Interviewer: How does an antibody grip a patch where greasy side chains, acidic groups and exposed backbone lie side by side? That is the problem at this site on a HicB family antitoxin.

The target sequence is: MTTAKKAERTLQQVKMPDDLHRAIKMKAVQDDVLMQEVFDEAMKKLIADRKTKKIQYLASPREGKSRSFWLRDSILTEVQSAAEQDDVPVNRVEYTALVRFFE

The starting antibody Fv, numbered sequentially along each chain, is: VH: QVQLVESGGGVVRPGRSLRLSCAASGFTFSDYAMNWVRQAPGKGLEWVAYIRRIGGAPYYRDSVKGRFTISRDDSKNTLYLQMNSLRTEDTAVYYCARSSRLLSPEGRGSNAMDVWGLGTTVTVSS VL: DIVMTQSPLSLSVTPGEPASISCRSSQSFGLLKALITLDWYLQKPGHSPQLLIYLVSNRFSGVPDRFSGSGSGTEYTLKISRVEAEDVGVYYCMQRYYGTITFGQGTKLEIK

A model of the two together, with the target as the first chain:
Amino acid sequence: MTTAKKAERTLQQVKMPDDLHRAIKMKAVQDDVLMQEVFDEAMKKLIADRKTKKIQYLASPREGKSRSFWLRDSILTEVQSAAEQDDVPVNRVEYTALVRFFE
Amino acid sequence: QVQLVESGGGVVRPGRSLRLSCAASGFTFSDYAMNWVRQAPGKGLEWVAYIRRIGGAPYYRDSVKGRFTISRDDSKNTLYLQMNSLRTEDTAVYYCARSSRLLSPEGRGSNAMDVWGLGTTVTVSS
Amino acid sequence: DIVMTQSPLSLSVTPGEPASISCRSSQSFGLLKALITLDWYLQKPGHSPQLLIYLVSNRFSGVPDRFSGSGSGTEYTLKISRVEAEDVGVYYCMQRYYGTITFGQGTKLEIK
Repeated sequence: MTTAKKAERTLQQVKMPDDLHRAIKMKAVQDDVLMQEVFDEAMKKLIADRKTKKIQYLASPREGKSRSFWLRDSILTEVQSAAEQDDVPVNRVEYTALVRFFE
Repeated sequence: QVQLVESGGGVVRPGRSLRLSCAASGFTFSDYAMNWVRQAPGKGLEWVAYIRRIGGAPYYRDSVKGRFTISRDDSKNTLYLQMNSLRTEDTAVYYCARSSRLLSPEGRGSNAMDVWGLGTTVTVSS
Repeated sequence: DIVMTQSPLSLSVTPGEPASISCRSSQSFGLLKALITLDWYLQKPGHSPQLLIYLVSNRFSGVPDRFSGSGSGTEYTLKISRVEAEDVGVYYCMQRYYGTITFGQGTKLEIK
């Protein structure tokens, strides 16, 4: 008997410039959500965009810090699948998603 | 039925204090950020204060910082506005307003104020 | 501080004719377009404000389709395709920036 699984989260670490991290915080405060929810939203948008476009993945940033976000497992599965199919590291998919989200 | 009911307005002299209350019903109060918005007689809407659901962090318009305190009691489904050192320019109808959890078709979240009370009148005069 | 400037401040319209209200924000979001919000409210005479449009162009539940919102950057417009008597009142735009909120000064709509 399978009950509906409660969405769980896995820790992700993404190197990013300070101004991108600040944008994530600003969005979270403005929308009254957790920063992890902004991270979720950005990943979902990349996955949706990928259905109709080829994604141009960004190189890891030269400057910045590793930042931690708890990503919803159902979304992480889709991000991992995209990373495998497109032959890029997961954290580069995630960094690209964040940059595209704020453009 | 979703409802917000303000109370605690009245007539006071400058320098005095009042506490406004807003009783919420018909929805899960703890799931929503809340606002106070005021309107001076014959004037437009002016945002006063906002309190997040997450962590209860408060935000104020500059002219009320240090004088007004927004707070919430989720166990009583009640929003408060403590107004100290009242001035004549604080005279207004004070509305309680709920920030929505609406989504755009693209899935973008909105905090537009979707539920408003009828307001309570505060008059500050000598 | 964000300043939201509405134009016109007063509008007198013959029933059945269109109306247009503009709102300009002093805040450019630049690289932070994902942060942009713009909402429209109507306050009918003797009533509390009510939400009309959220996130620039999305009609709130129960709002007739004669109301539409548009805009980007610092310029936004509310249009009423055919004004009806029930549309009388004061229209406000509103924008958030971080934890602060600013209304426009209002546009009063009257019937000729």

Designer: Every structure and every effect on binding here comes from computation rather than experiment. In the starting model, the light chain meets mainly the target helix around Met26 to Gln30, and the heavy chain holds the following loop around Asp32.

Interviewer: What happens with light Leu35 to Asn?

Designer: This CDR-L1 leucine lies against target Met26, Lys27 and Gln30, and its backbone hydrogen-bonds to Gln30. Predicted binding is greatly reduced. No reliable pose emerges, but a polar amide probably cannot replace leucine's nonpolar packing.

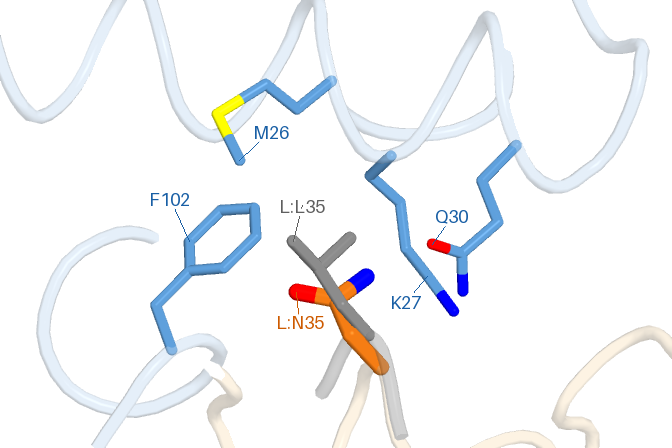
Light Leu35 to Asn beside target Met26, Lys27, Gln30 and Phe102, with the old side chain gray, the new one orange and target residues blue. In every panel, a dashed line is a polar contact in that particular model; some don't hold up in repeat predictions, and the text doesn't count them.

Interviewer: And light Ala34 to Leu with light Tyr98 to Leu?

Designer: Ala34 touches target Phe101 and Phe102, and Tyr98, in CDR-L3, rests on target Met26. Their backbones hydrogen-bond to target Lys27 and Gln30, respectively. The variant is a much poorer predicted binder. Its placement is uncertain, and either crowding or the lost ring could contribute.

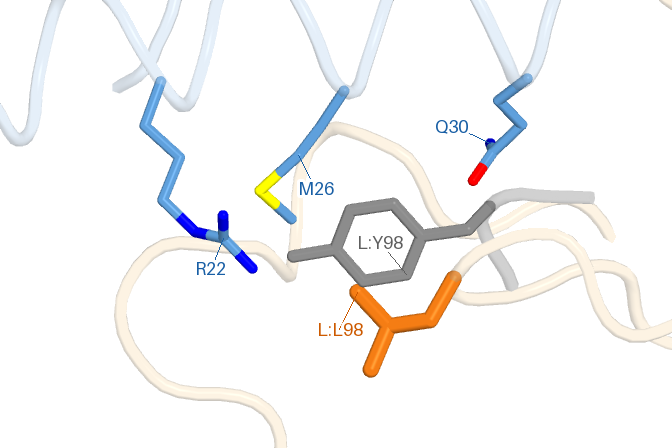
Light Tyr98 to Leu, with target Arg22, Met26 and Gln30.

Interviewer: What about heavy Arg52 to Trp?

Designer: This CDR-H2 arginine forms a salt bridge with target Asp32, leans on target Val29 and hydrogen-bonds to the target backbone at Ala28 and Val33. The substitution is predicted to be harmful. The new contacts are unclear, but tryptophan has no charge to pair with aspartate.

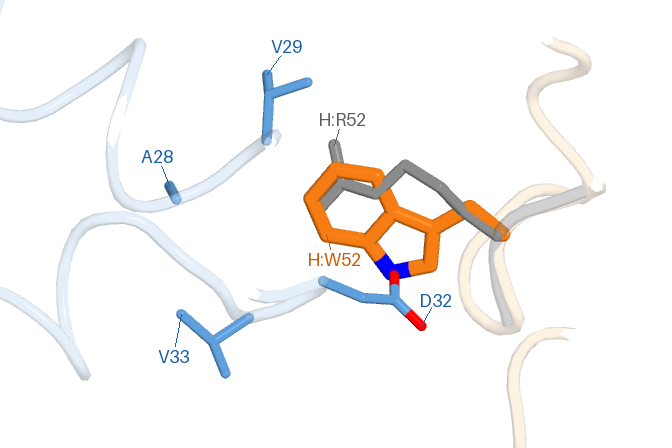
Heavy Arg52 to Trp, with target Ala28, Val29, Asp32 and Val33.

Interviewer: Light Ile36 to Tyr?

Designer: Ile36, in CDR-L1, has no consistent contact with the target. Predicted binding is reduced, with no dependable pose, and the contacts do not explain why.

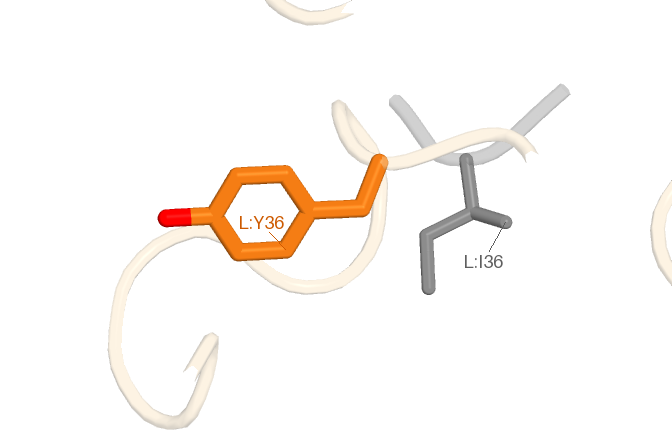
Light Ile36 to Tyr, with no target residue close enough to show.

Interviewer: How does heavy Arg108 to Asn fare alongside light Tyr98 to Leu?

Designer: Arg108, in CDR-H3, sits near the similarly charged target Lys27, while Tyr98 covers target Met26. The pair is predicted to be harmful. The geometry is unresolved, though losing the ring may outweigh any relief from repulsion.

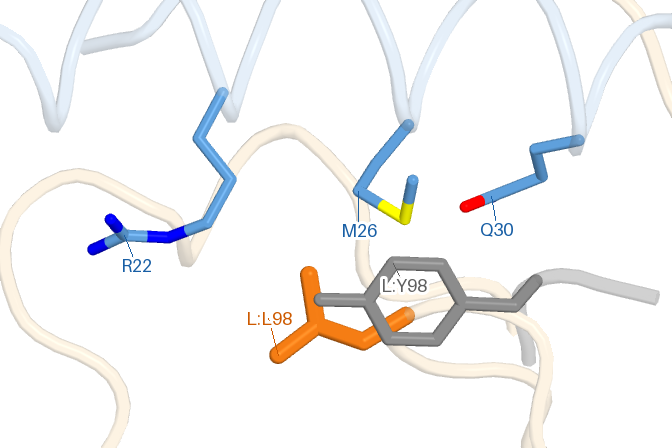
Light Tyr98 to Leu near target Arg22, Met26 and Gln30.

Interviewer: What does light Thr37 to His do?

Designer: This CDR-L1 threonine only grazes target Gln30. Predicted binding is sharply reduced. A bulky ring may not fit there, but without a trustworthy pose that is a guess.

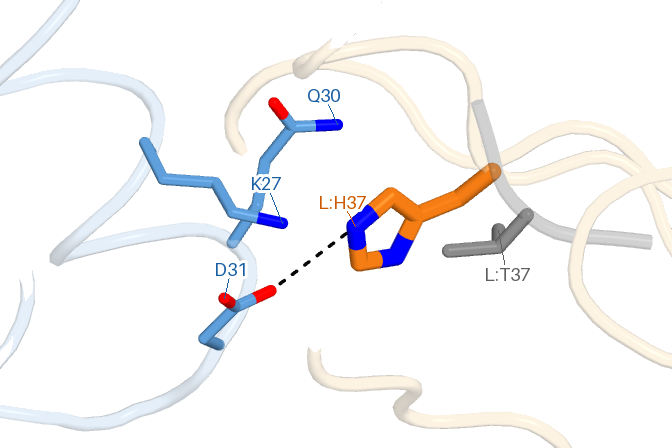
Light Thr37 to His, with target Lys27, Gln30 and Asp31.

Interviewer: And light Ala34 to Val with light Tyr98 to Leu?

Designer: The alanine again starts against the target phenylalanines, and the tyrosine against target Met26. This is a poorer predicted binder, with uncertain contacts. The loss is smaller than in the otherwise identical light Leu34 variant, suggesting that position has limited room.

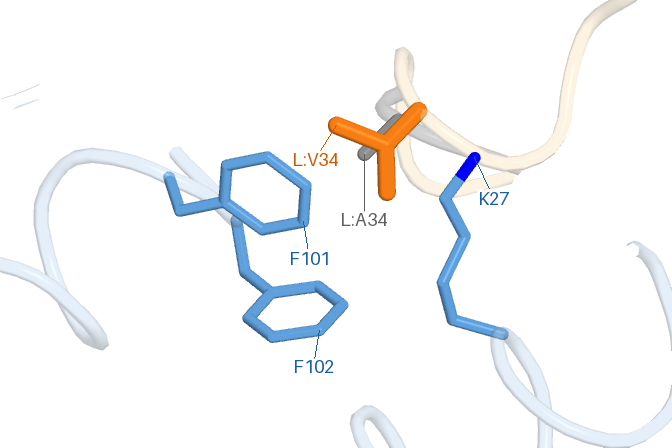
Light Ala34 to Val, with target Lys27, Phe101 and Phe102.

Interviewer: What about light Tyr98 to Phe alone?

Designer: That keeps the ring of the residue touching target Met26 and removes its hydroxyl. Predicted binding is reduced. The hydroxyl therefore seems to matter, although the starting contacts show no partner for it and the variant has no clear pose.

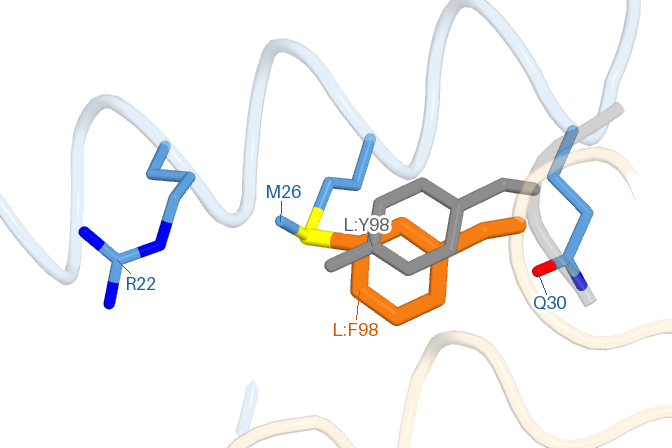
Light Tyr98 to Phe, with target Arg22, Met26 and Gln30.

Interviewer: Heavy Arg52 to Ile?

Designer: This replaces the arginine that holds target Asp32 and the nearby backbone. It is predicted to be harmful. Where isoleucine settles is unknown, but its side chain offers neither charge nor hydrogen bonds, a likely reason.

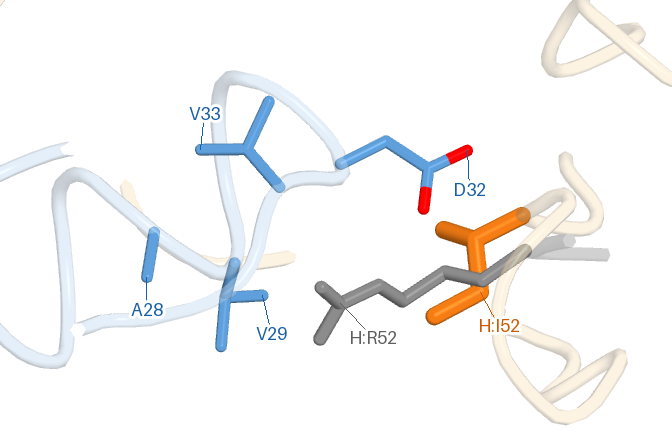
Heavy Arg52 to Ile, with target Ala28, Val29, Asp32 and Val33.

Interviewer: How about heavy Tyr59 to Glu?

Designer: This CDR-H2 tyrosine lies on target Val29. The result is a far poorer predicted binder that cannot be placed reliably. Glutamate is presumably an awkward partner for valine, and it adds negative charge near an acidic loop.

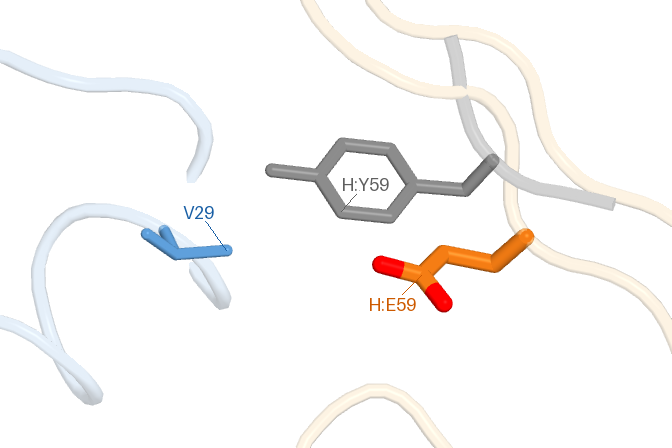
Heavy Tyr59 to Glu, with target Val29.

Interviewer: What of the trial combining heavy Ala33 to His and heavy Arg52 to Val?

Designer: Ala33, in CDR-H1, just brushes target Asp32, the arginine's salt-bridge partner. Predicted binding is greatly reduced, and the pose is uncertain. Valine cannot make that bridge and histidine may crowd the loop, but their effects cannot be separated.

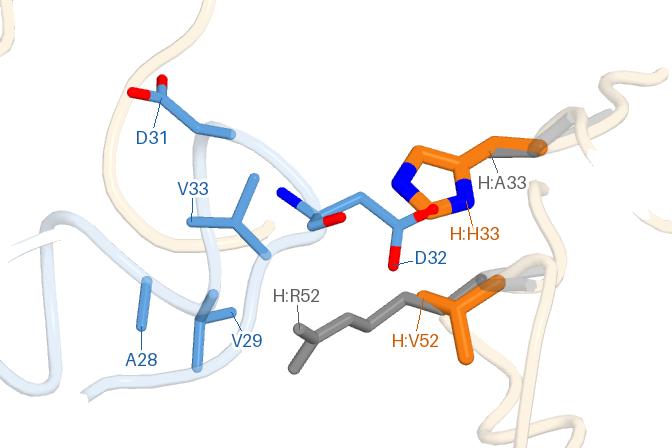
Heavy Arg52 to Val and Ala33 to His, with target residues including Val29, Asp31 and Asp32.

Interviewer: And heavy Ile54 to Val?

Designer: Ile54, in CDR-H2, nestles against target Val33 and Leu34. Predicted binding is essentially unchanged. Valine keeps those contacts, touches target Asp32 and hydrogen-bonds to it through its own backbone, so the shorter side chain seems sufficient. The starting sequence remains the best design so far.

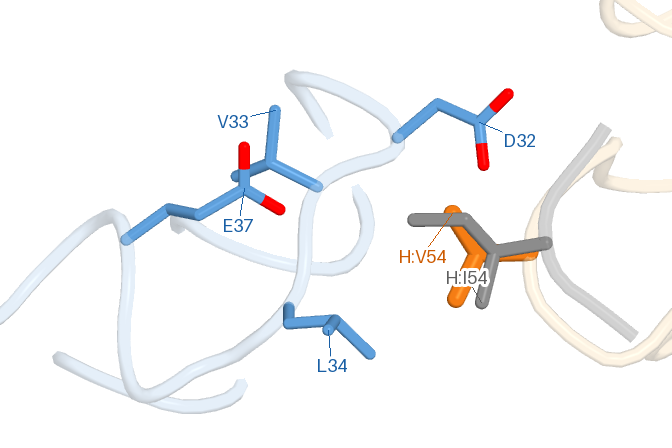
Heavy Ile54 to Val, with target Asp32, Val33, Leu34 and Glu37.

Interviewer: Light Phe29 to Leu together with light Leu31 to Pro?

Designer: Both lie in CDR-L1. Phe29 makes no lasting target contact, and Leu31 skims target Phe102 and Glu103. Together the substitutions are predicted to be harmful. No convincing pose explains it, though either might reshape the loop.

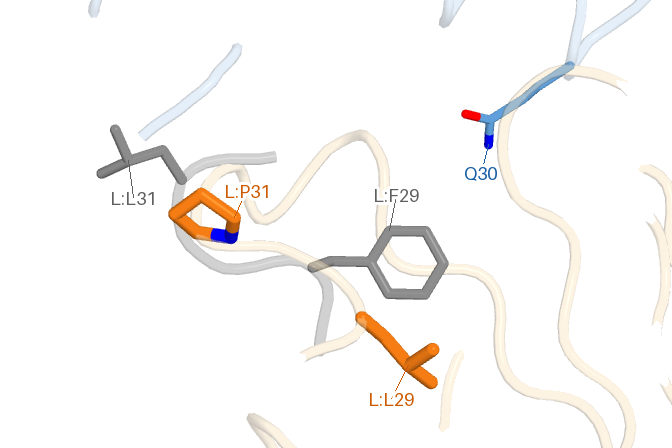
Light Phe29 to Leu and Leu31 to Pro, with target Gln30.

Interviewer: What about heavy Leu103 to Arg with heavy Gly109 to Trp?

Designer: In CDR-H3, Leu103 has no regular target partner, and Gly109 hardly reaches target Asp31. Predicted binding is improved, making this the best design so far. Arg103 forms a salt bridge with target Glu41, and Trp109 lies against Asp31. The charge pairing, the added surface or both could be responsible.

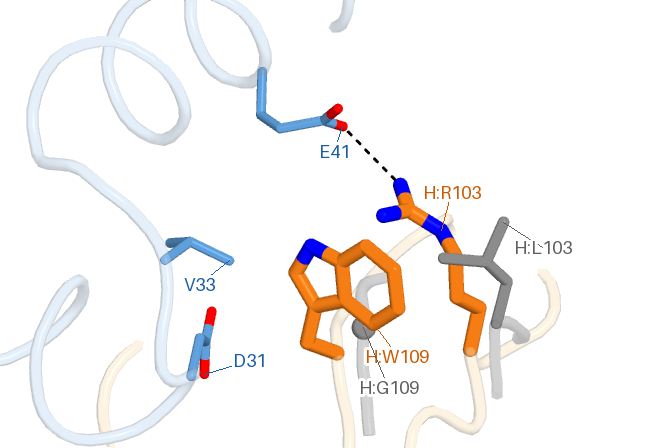
Heavy Leu103 to Arg and Gly109 to Trp, with target Asp31, Val33 and Glu41.

Interviewer: On that background, what does heavy Ala33 to Gly do?

Designer: Here the alanine presses against target Asp32. The variant is a better predicted binder and is carried forward. Glycine scarcely touches Asp32, and heavy Tyr50 gains a hydrogen bond to it, while heavy Arg52 loses its salt bridge and its bonds to the target backbone. Removing the methyl group may let the aspartate settle differently.

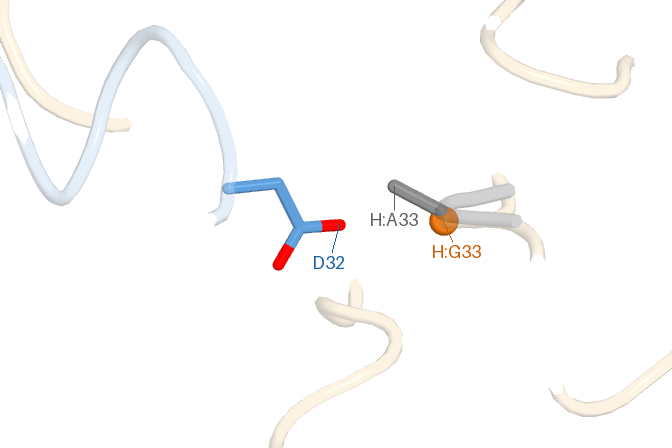
Heavy Ala33 to Gly, with target Asp32.

Interviewer: And adding light Gly99 to Val?

Designer: This CDR-L3 glycine makes only glancing contact with target Val29. The substitution is predicted to be helpful and is kept. Valine's own contact is just as marginal, but heavy Ile54 gains a backbone hydrogen bond to target Asp32, and light Leu35 gains packing against target Gln30. Light Leu32 and Lys33 lose contacts at the target's C-terminal end. The benefit may be indirect, perhaps through a stiffer loop.

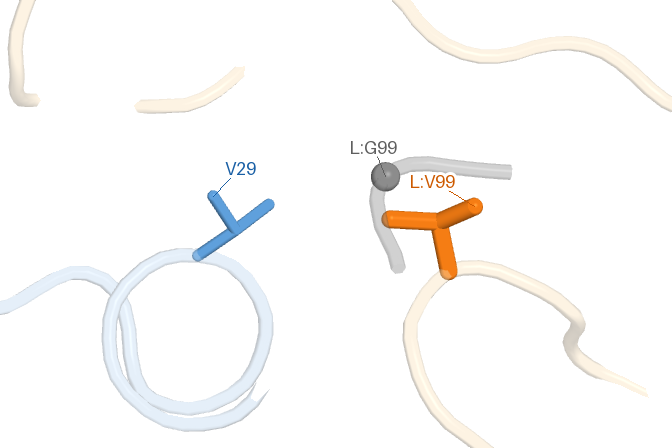
Light Gly99 to Val, with target Val29.

Interviewer: Which design is best overall?

Designer: The one carrying heavy Ala33 to Gly, Leu103 to Arg and Gly109 to Trp, plus light Gly99 to Val. It is a far better predicted binder than the start, with moderate confidence in its interface. In this model, heavy Arg52 has its salt bridge and hydrogen bonds again. Heavy Arg103 sits near the like charge of target Lys44, without the Glu41 bridge, so that pairing is doubtful.

Its sequence is: VH: QVQLVESGGGVVRPGRSLRLSCAASGFTFSDYGMNWVRQAPGKGLEWVAYIRRIGGAPYYRDSVKGRFTISRDDSKNTLYLQMNSLRTEDTAVYYCARSSRLRSPEGRWSNAMDVWGLGTTVTVSS VL: DIVMTQSPLSLSVTPGEPASISCRSSQSFGLLKALITLDWYLQKPGHSPQLLIYLVSNRFSGVPDRFSGSGSGTEYTLKISRVEAEDVGVYYCMQRYYVTITFGQGTKLEIK

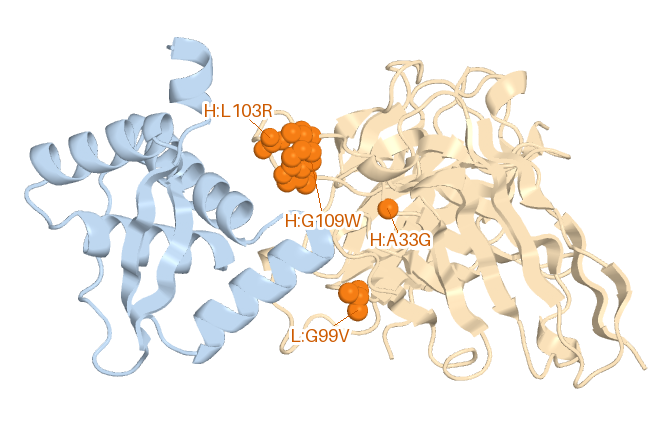
The whole final complex, with the target pale blue, the binder pale orange and side chains that differ from the start as orange spheres.

Interviewer: So what does this target want from a binder?

Designer: The predictions favor surrounding target Asp32 with positive charge and hydrogen-bond donors, from heavy Arg52, Arg53 and Tyr50, with glycine leaving room at heavy 33. They favor nonpolar cover nearby: heavy Tyr59 on target Val29, and isoleucine or valine at heavy 54 on target Val33 and Leu34. Heavy Trp109, over target Asp31 and Val33, is supported only together with heavy Arg103.

On the light chain, they favor a small Ala34 against target Phe102, a nonpolar Leu35 and an aromatic Tyr98 along the helix, and valine at 99. They argue against hydrophobic replacements for heavy Arg52, an acid at heavy 59, an amide at light 35, rings at light 36 or 37, and removing the hydroxyl from light Tyr98.